# Mutating a nanobody against a Caudoviricetes coil containing protein

The starting design is a 125-residue nanobody (VHH) that sits against an acidic helix and the adjoining loop and strand of its target, a coil containing protein from unclassified Caudoviricetes.

Target: MSNITIKEEFLAGTSFKAAITEARDLSRRMSVAYVEFQFNGVTCNIGQDADLFLAEEDYRDGATRITYA

Starting design: QVQLVESGGGSVQAGGSLRLSCAASGKTFSRYDRGWFRQAPGKEREGVAALTSNGRSTYYADSVKGRFTVSLDNAKNTVYLQMNSLKPEDTALYYCAAGSPGLAERLSVLFVNYWGQGTQVTVSA

This is the structural model for those sequences.
């Protein structure tokens, strides 16, 4: 498995749900460990099998970092 | 509102013991790894002890192995750190942490989703 992280930036107006979904899909397409991005000051690292439900819950609950592989 | 609240810090002489508690509220943490990190002045925050979300596996930094014990009471949503045989080099601000799978095994800040505000432990010679 690649240990590479791709950094991504999303257009203004993108929802958090859309961002983590695209990040997971991108990580799968590129076969990388994580897609990393900032969303409203929260550092997110989303991998190919990330639990997107829990990621979204953490965002709503004020997590300062969200990491799921 | 999610909160992690530490208690039990204080000052002790070398060789003494302290027990830290971290009460979690505002969500169910049963799917999260839980643990303790510490930061001494001028140093990076480092992992101390953690357990996997089900409480069955525990991990310790080499510097505390045999002296510290992490434990979990899921019914109270509380994690504990029993610190025995304390040394001056254990002096630090101790943080409760909750995070995604990988936090416990790696003792890594990169997997921490939620932090407490910290409790000071000071060990004098």
């Amino acid at each position: 498995m690649s240990n590479i992280t791709i950094k991504e930036e999303f257009l203004a107006g993108t929802s958090f749900k859309a961002a983590i979904t695209e990040a997971r899909d991108l990580s799968r397409r590129m076969s990388v460990a994580y897609v990393e991005f900032q969303f409203n000051g929260v550092t997110c690292n989303i991998g190919q099998d990330a639990d997107l439900f829990l990621a979204e819950e953490d965002y709503r609950d004020g997590a300062t970092r969200i990491t799921y592989a | 509102q999610v909160q992690l609240v530490e208690s039990g810090g204080g000052s002790v002489q070398a060789g003494g013991s302290l027990r830290l508690s971290c009460a979690a509220s505002g969500k169910t943490f049963s799917r999260y790894d839980r643990g303790w990190f510490r930061q001494a002045p001028g140093k990076e925050r480092e992992g101390v002890a953690a357990l996997t979300s089900n409480g069955r596996s525990t991990y310790y930094a080499d510097s505390v192995k045999g002296r510290f014990t992490v434990s979990l009471d899921n019914a109270k949503n509380t994690v504990y750190l029993q610190m025995n045989s304390l040394k001056p080099e254990d002096t630090a601000l101790y943080y409760c942490a909750a995070g995604s799978p990988g936090l416990a095994e790696r003792l890594s800040v990169l997997f921490v989703n939620y932090w407490g505000q910290g409790t000071q432990v000071t060990v004098s010679a």

Numbering runs sequentially along each chain, without an antibody scheme. On the target helix, E57, D58 and D61 form salt bridges with binder K27, D58 hydrogen-bonds to binder Y32 and Y114, and D61 touches the binder's framework at V2. CDR3 residues S100, L110, F111 and N113 meet target T64, T67 and Y68 along the loop and strand. All structures and outcomes here are computed predictions, plausible but untested by experiment.

## Design 1: S100Y and Y114N

In CDR3, S100 hydrogen-bonds to the target's T67 backbone and touches its Y68, while Y114 lies against target D58, D61 and A63. Predicted binding is much weaker than for the starting design. No reliable pose emerges; crowding at position 100 or loss of the ring at 114 could be responsible.

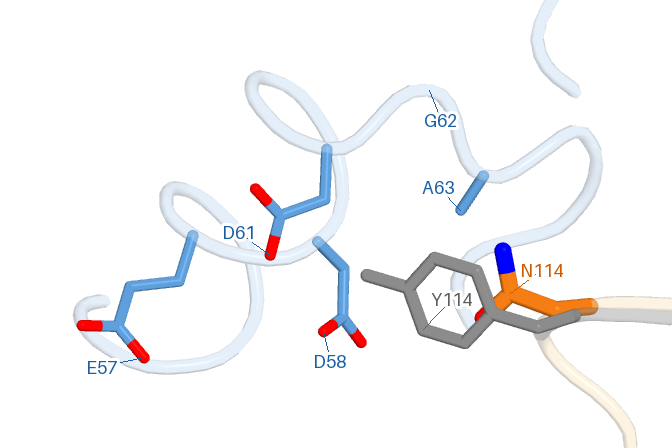
Y114N near target E57, D58, D61, G62 and A63, with the old side chain gray, the new one orange and target residues blue. Each close-up shows one of several predicted models, with close polar atoms joined by dashes; the text counts only contacts that most of the models share.

## Design 2: Y114F

This mutation removes only the hydroxyl of Y114, which hydrogen-bonds to target D58. The predicted effect is positive, and this design becomes the current lead. F114 rests on target D61, G62 and A63, suggesting that ring packing at the helix end matters more than the hydrogen bond.

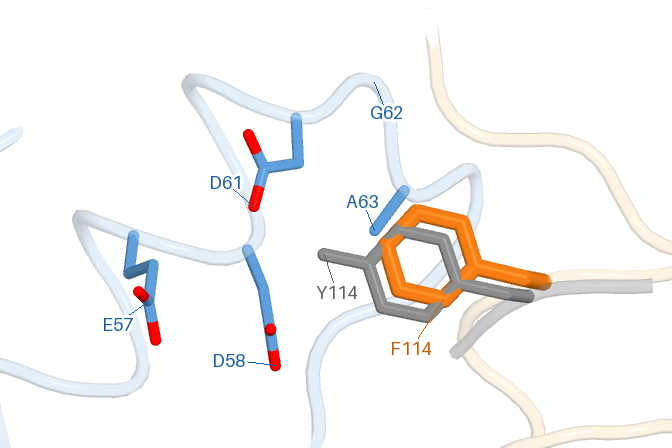
Y114F beside target E57, D58, D61, G62 and A63.

## Design 3: N113W

N113 in CDR3 hydrogen-bonds to the target backbone at T64 and R65. With tryptophan, the nanobody is predicted to bind far worse. Its placement becomes uncertain, perhaps because the bulky indole cannot fit so close to the target backbone.

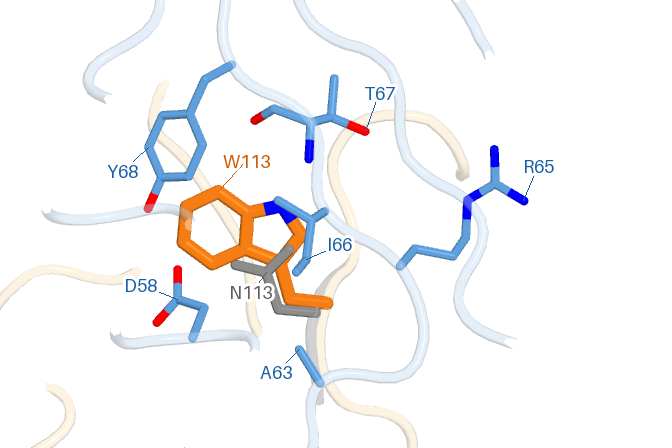
N113W with target D58, A63 and R65 through Y68.

## Design 4: Y32H and L110A

Y32 in CDR1 touches and hydrogen-bonds to target D58; L110 in CDR3 bonds through its backbone to target T67. The pair is predicted to be helpful, and both mutations are carried forward.

H32 keeps the old contacts, touches target L54 and hydrogen-bonds to target Y68, while A110 adds a backbone bond to target R65. Binder R31 leaves target E57, D58 and Y68 for a salt bridge with target D51, and binder N113 gains a bond to target D58 and packing against target R65. Smaller side chains may let the loops settle, though neither mutation can be credited alone.

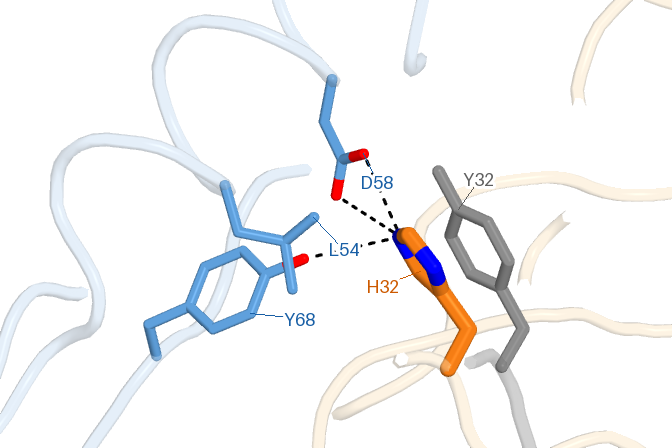
Y32H among target L54, D58 and Y68.

## Design 5: F114N

In the current lead, F114 covers target D58, D61 and A63. Asparagine has a strongly negative predicted effect. The model finds no dependable pose, probably because a short amide cannot replace the ring's broad surface.

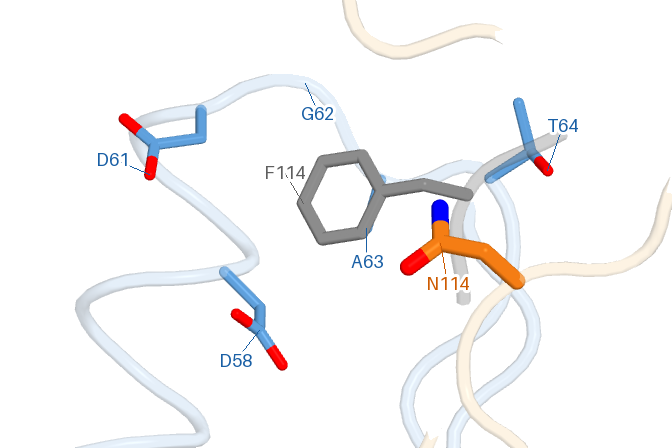
F114N near target D58 and D61 through T64.

## Design 6: S100I and F111M

Both CDR3 residues meet the target strand: S100 at its T67 backbone and Y68, and F111 against its T67. Predicted binding is far weaker, with no clear placement. Isoleucine lacks serine's hydroxyl and methionine lacks phenylalanine's rigid ring, so either loss might matter.

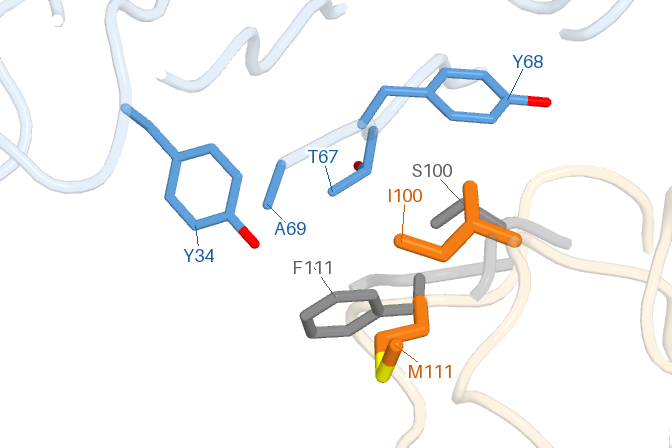
S100I and F111M with target Y34, T67, Y68 and A69.

## Design 7: P101W and V112W

In CDR3, P101 rests on target Y68, and V112 grazes target R65. The mutations are predicted to be very harmful. W101 finds no stable partner, and W112 still only grazes. Binder F111 gains contact with target Y34 and binder N113 with target I66, but N113 loses its backbone pairing with target T64. The added bulk may distort the loop.

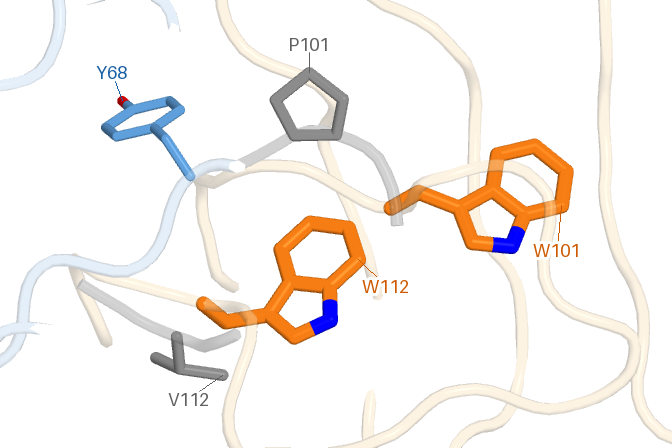
P101W and V112W with target Y68.

## Design 8: K27L

K27 in CDR1 offers its positive charge to target E57, D58 and D61. Leucine makes predicted binding much weaker. L27 merely brushes target D61, and a new backbone bond from binder V2 to that residue apparently cannot make up for the lost salt bridges.

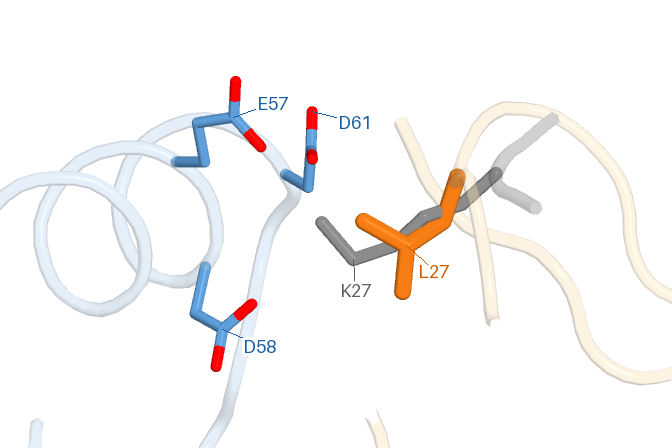
K27L beside target E57, D58 and D61.

## Design 9: R31L

R31 in CDR1 forms a salt bridge with target D51 and leans on target L54. The mutation is predicted to be harmless but brings no gain, so the current lead keeps arginine. L31 preserves the nonpolar contact, suggesting that this salt bridge, unlike those of K27, is dispensable.

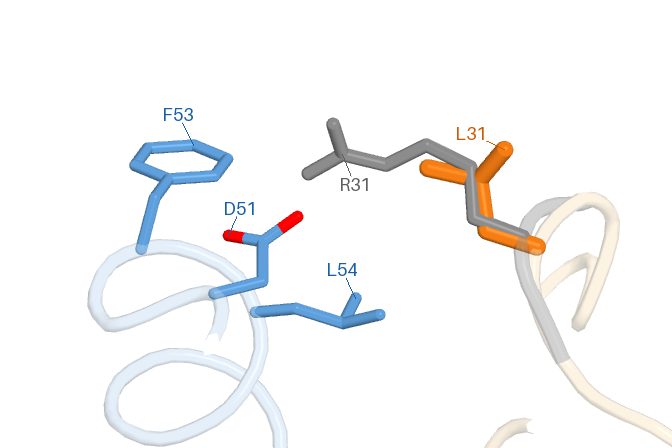
R31L near target D51, F53 and L54.

## Design 10: A110Y and F114L

The A110 backbone bonds to target R65 and T67, while F114 lies on target D58, D61 and A63. This design is predicted to bind much worse. Y110 contacts target Y34, N45 and T67, gaining a hydrogen bond to N45 but losing the one to R65. L114 only skims target D61 and G62, and binder N113 shifts its contacts. Lost ring packing at 114 is a plausible cause, although A110Y may contribute.

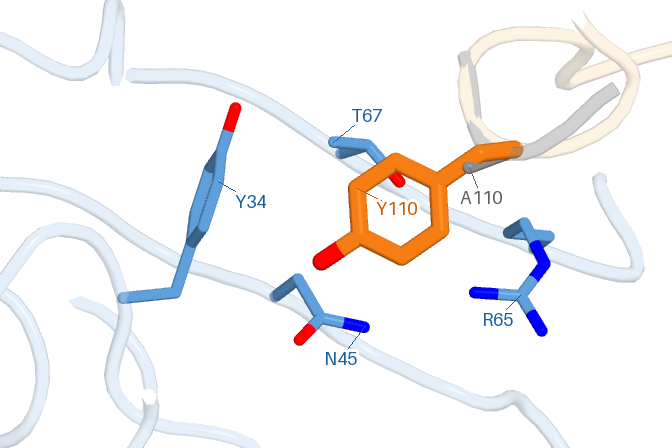
A110Y among target Y34, N45, R65 and T67.

## Design 11: R31M and H32W

R31 contacts target D51 and L54; H32 touches target L54 and hydrogen-bonds to target D58 and Y68. The predicted effect is sharply negative, leaving no trustworthy pose. Because position 31 tolerates leucine, an oversized W32 is the likelier cause, though it is not tested alone.

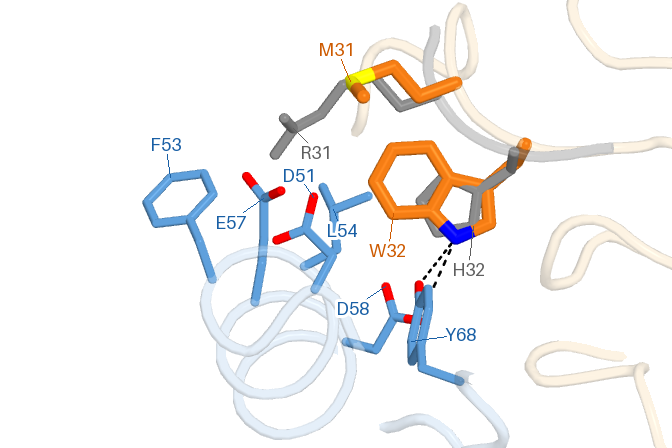
H32W and R31M with target D51, F53, L54, E57, D58 and Y68.

## Design 12: V112L

V112 makes only glancing contact with target R65. With leucine, predicted binding is far weaker. L112 touches the same residue just as lightly, so the contacts do not explain the result.

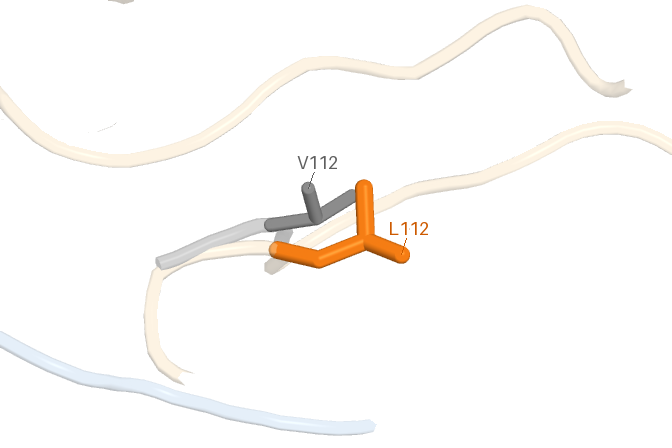
V112L, with no target residue near enough to draw.

## Design 13: N113H

N113 hydrogen-bonds to target D58 and to the target backbone at T64 and T67, and touches target R65. Predicted binding is much stronger with histidine, and this design becomes the current lead.

H113 keeps those bonds and extends its packing to target I66, T67 and Y68, although binder H32 loses touch with target L54. A compact polar ring seems to combine asparagine's hydrogen bonding with more surface, while avoiding tryptophan's bulk.

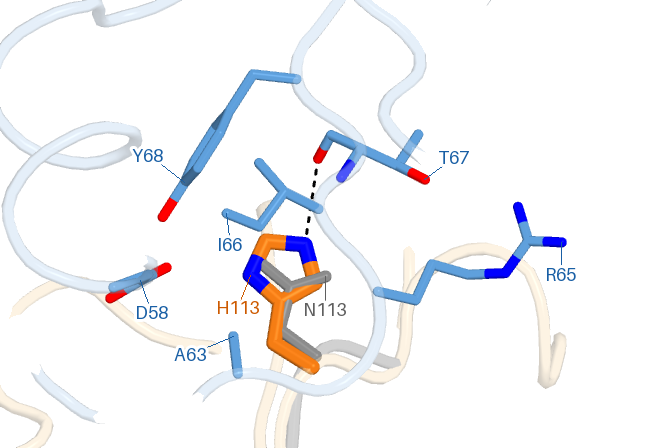
N113H with target D58, A63 and R65 through Y68.

## Design 14: A110H and F114W

A110 now bonds through its backbone to target T67, and F114 covers target D58 and D61 through A63. The predicted effect is about neutral, and neither mutation is kept. H110 retains the backbone bond and lies against target Y34, N45 and T67. W114 rests on target D58 and A63 and bonds to the target's D61 backbone, while packing by binder K27 and H113 shifts. In this pairing, another aromatic ring appears able to stand in at 114.

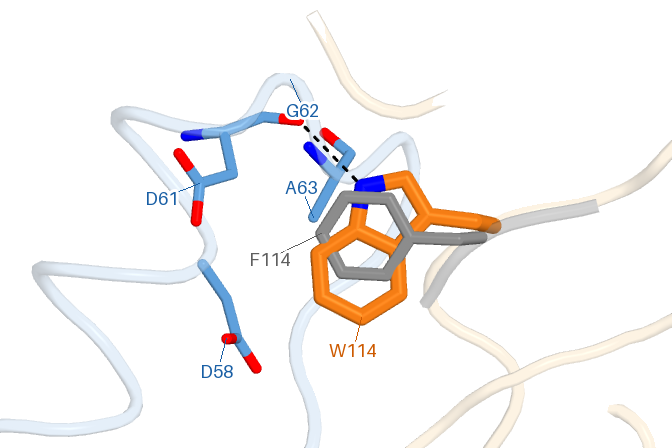
F114W beside target D58, D61, G62 and A63.

## Design 15: P101D

P101 sits against target Y68. Predicted binding is essentially unchanged with aspartate, and proline stays. D101 has no lasting target contact, so the proline's packing probably contributes little.

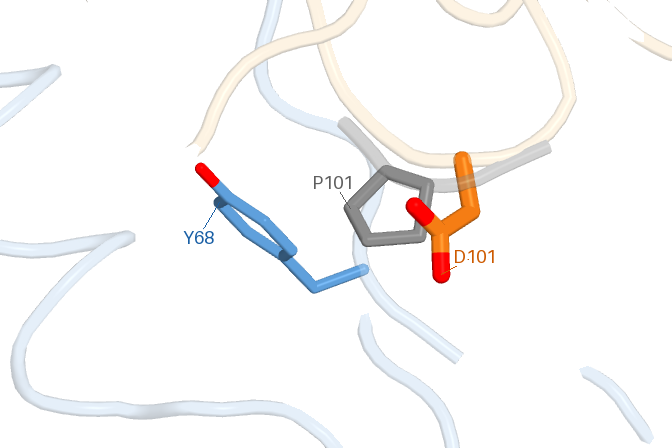
P101D with target Y68.

## Design 16: F114Y

This mutation restores the hydroxyl to the ring lying on target D58 and D61 through A63. The nanobody is predicted to bind worse. Y114 hydrogen-bonds to target D58, including its backbone, but no longer touches target G62. As design 2 also suggests, bonding may not repay the cost of shifting the ring or stripping water from the hydroxyl.

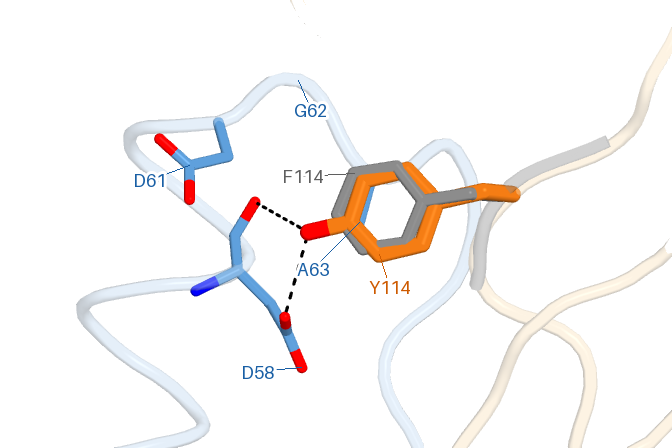
F114Y beside target D58, D61, G62 and A63.

## The resulting nanobody

The best overall is design 13, carrying Y32H, L110A, N113H and Y114F. It is predicted to bind far better than the starting design, and its interface is modelled with confidence.

Final sequence: QVQLVESGGGSVQAGGSLRLSCAASGKTFSRHDRGWFRQAPGKEREGVAALTSNGRSTYYADSVKGRFTVSLDNAKNTVYLQMNSLKPEDTALYYCAAGSPGLAERLSVAFVHFWGQGTQVTVSA

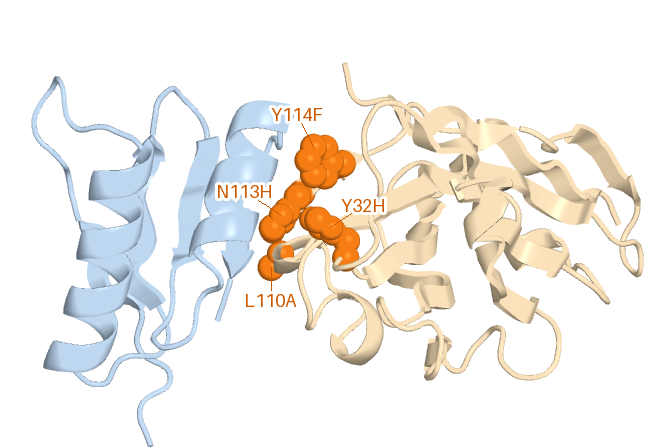
The final complex, with the target pale blue, the binder pale orange and mutated side chains as orange spheres.

## What this target wants from a binder

The predictions favor a positive charge at binder position 27 facing the acidic helix, a compact hydrogen-bonding ring at 113 bridging helix and strand, and phenylalanine at 114 over the helix end. Histidine at 32 and alanine at 110 are favored as a pair. Binder S100 and F111 seem worth keeping against the strand, though they are changed only in combinations. Positions 31 and 101 tolerate leucine and aspartate, respectively.

The predictions disfavor leucine at 27 or 112, tryptophan at 113, and asparagine or, less severely, tyrosine at 114. Paired mutations placing bulky residues at 32, 100, 101 or 112 also fare poorly. Overall, the modelled interface rewards closer packing that preserves the salt bridges to the helix and the backbone hydrogen bonds along CDR3.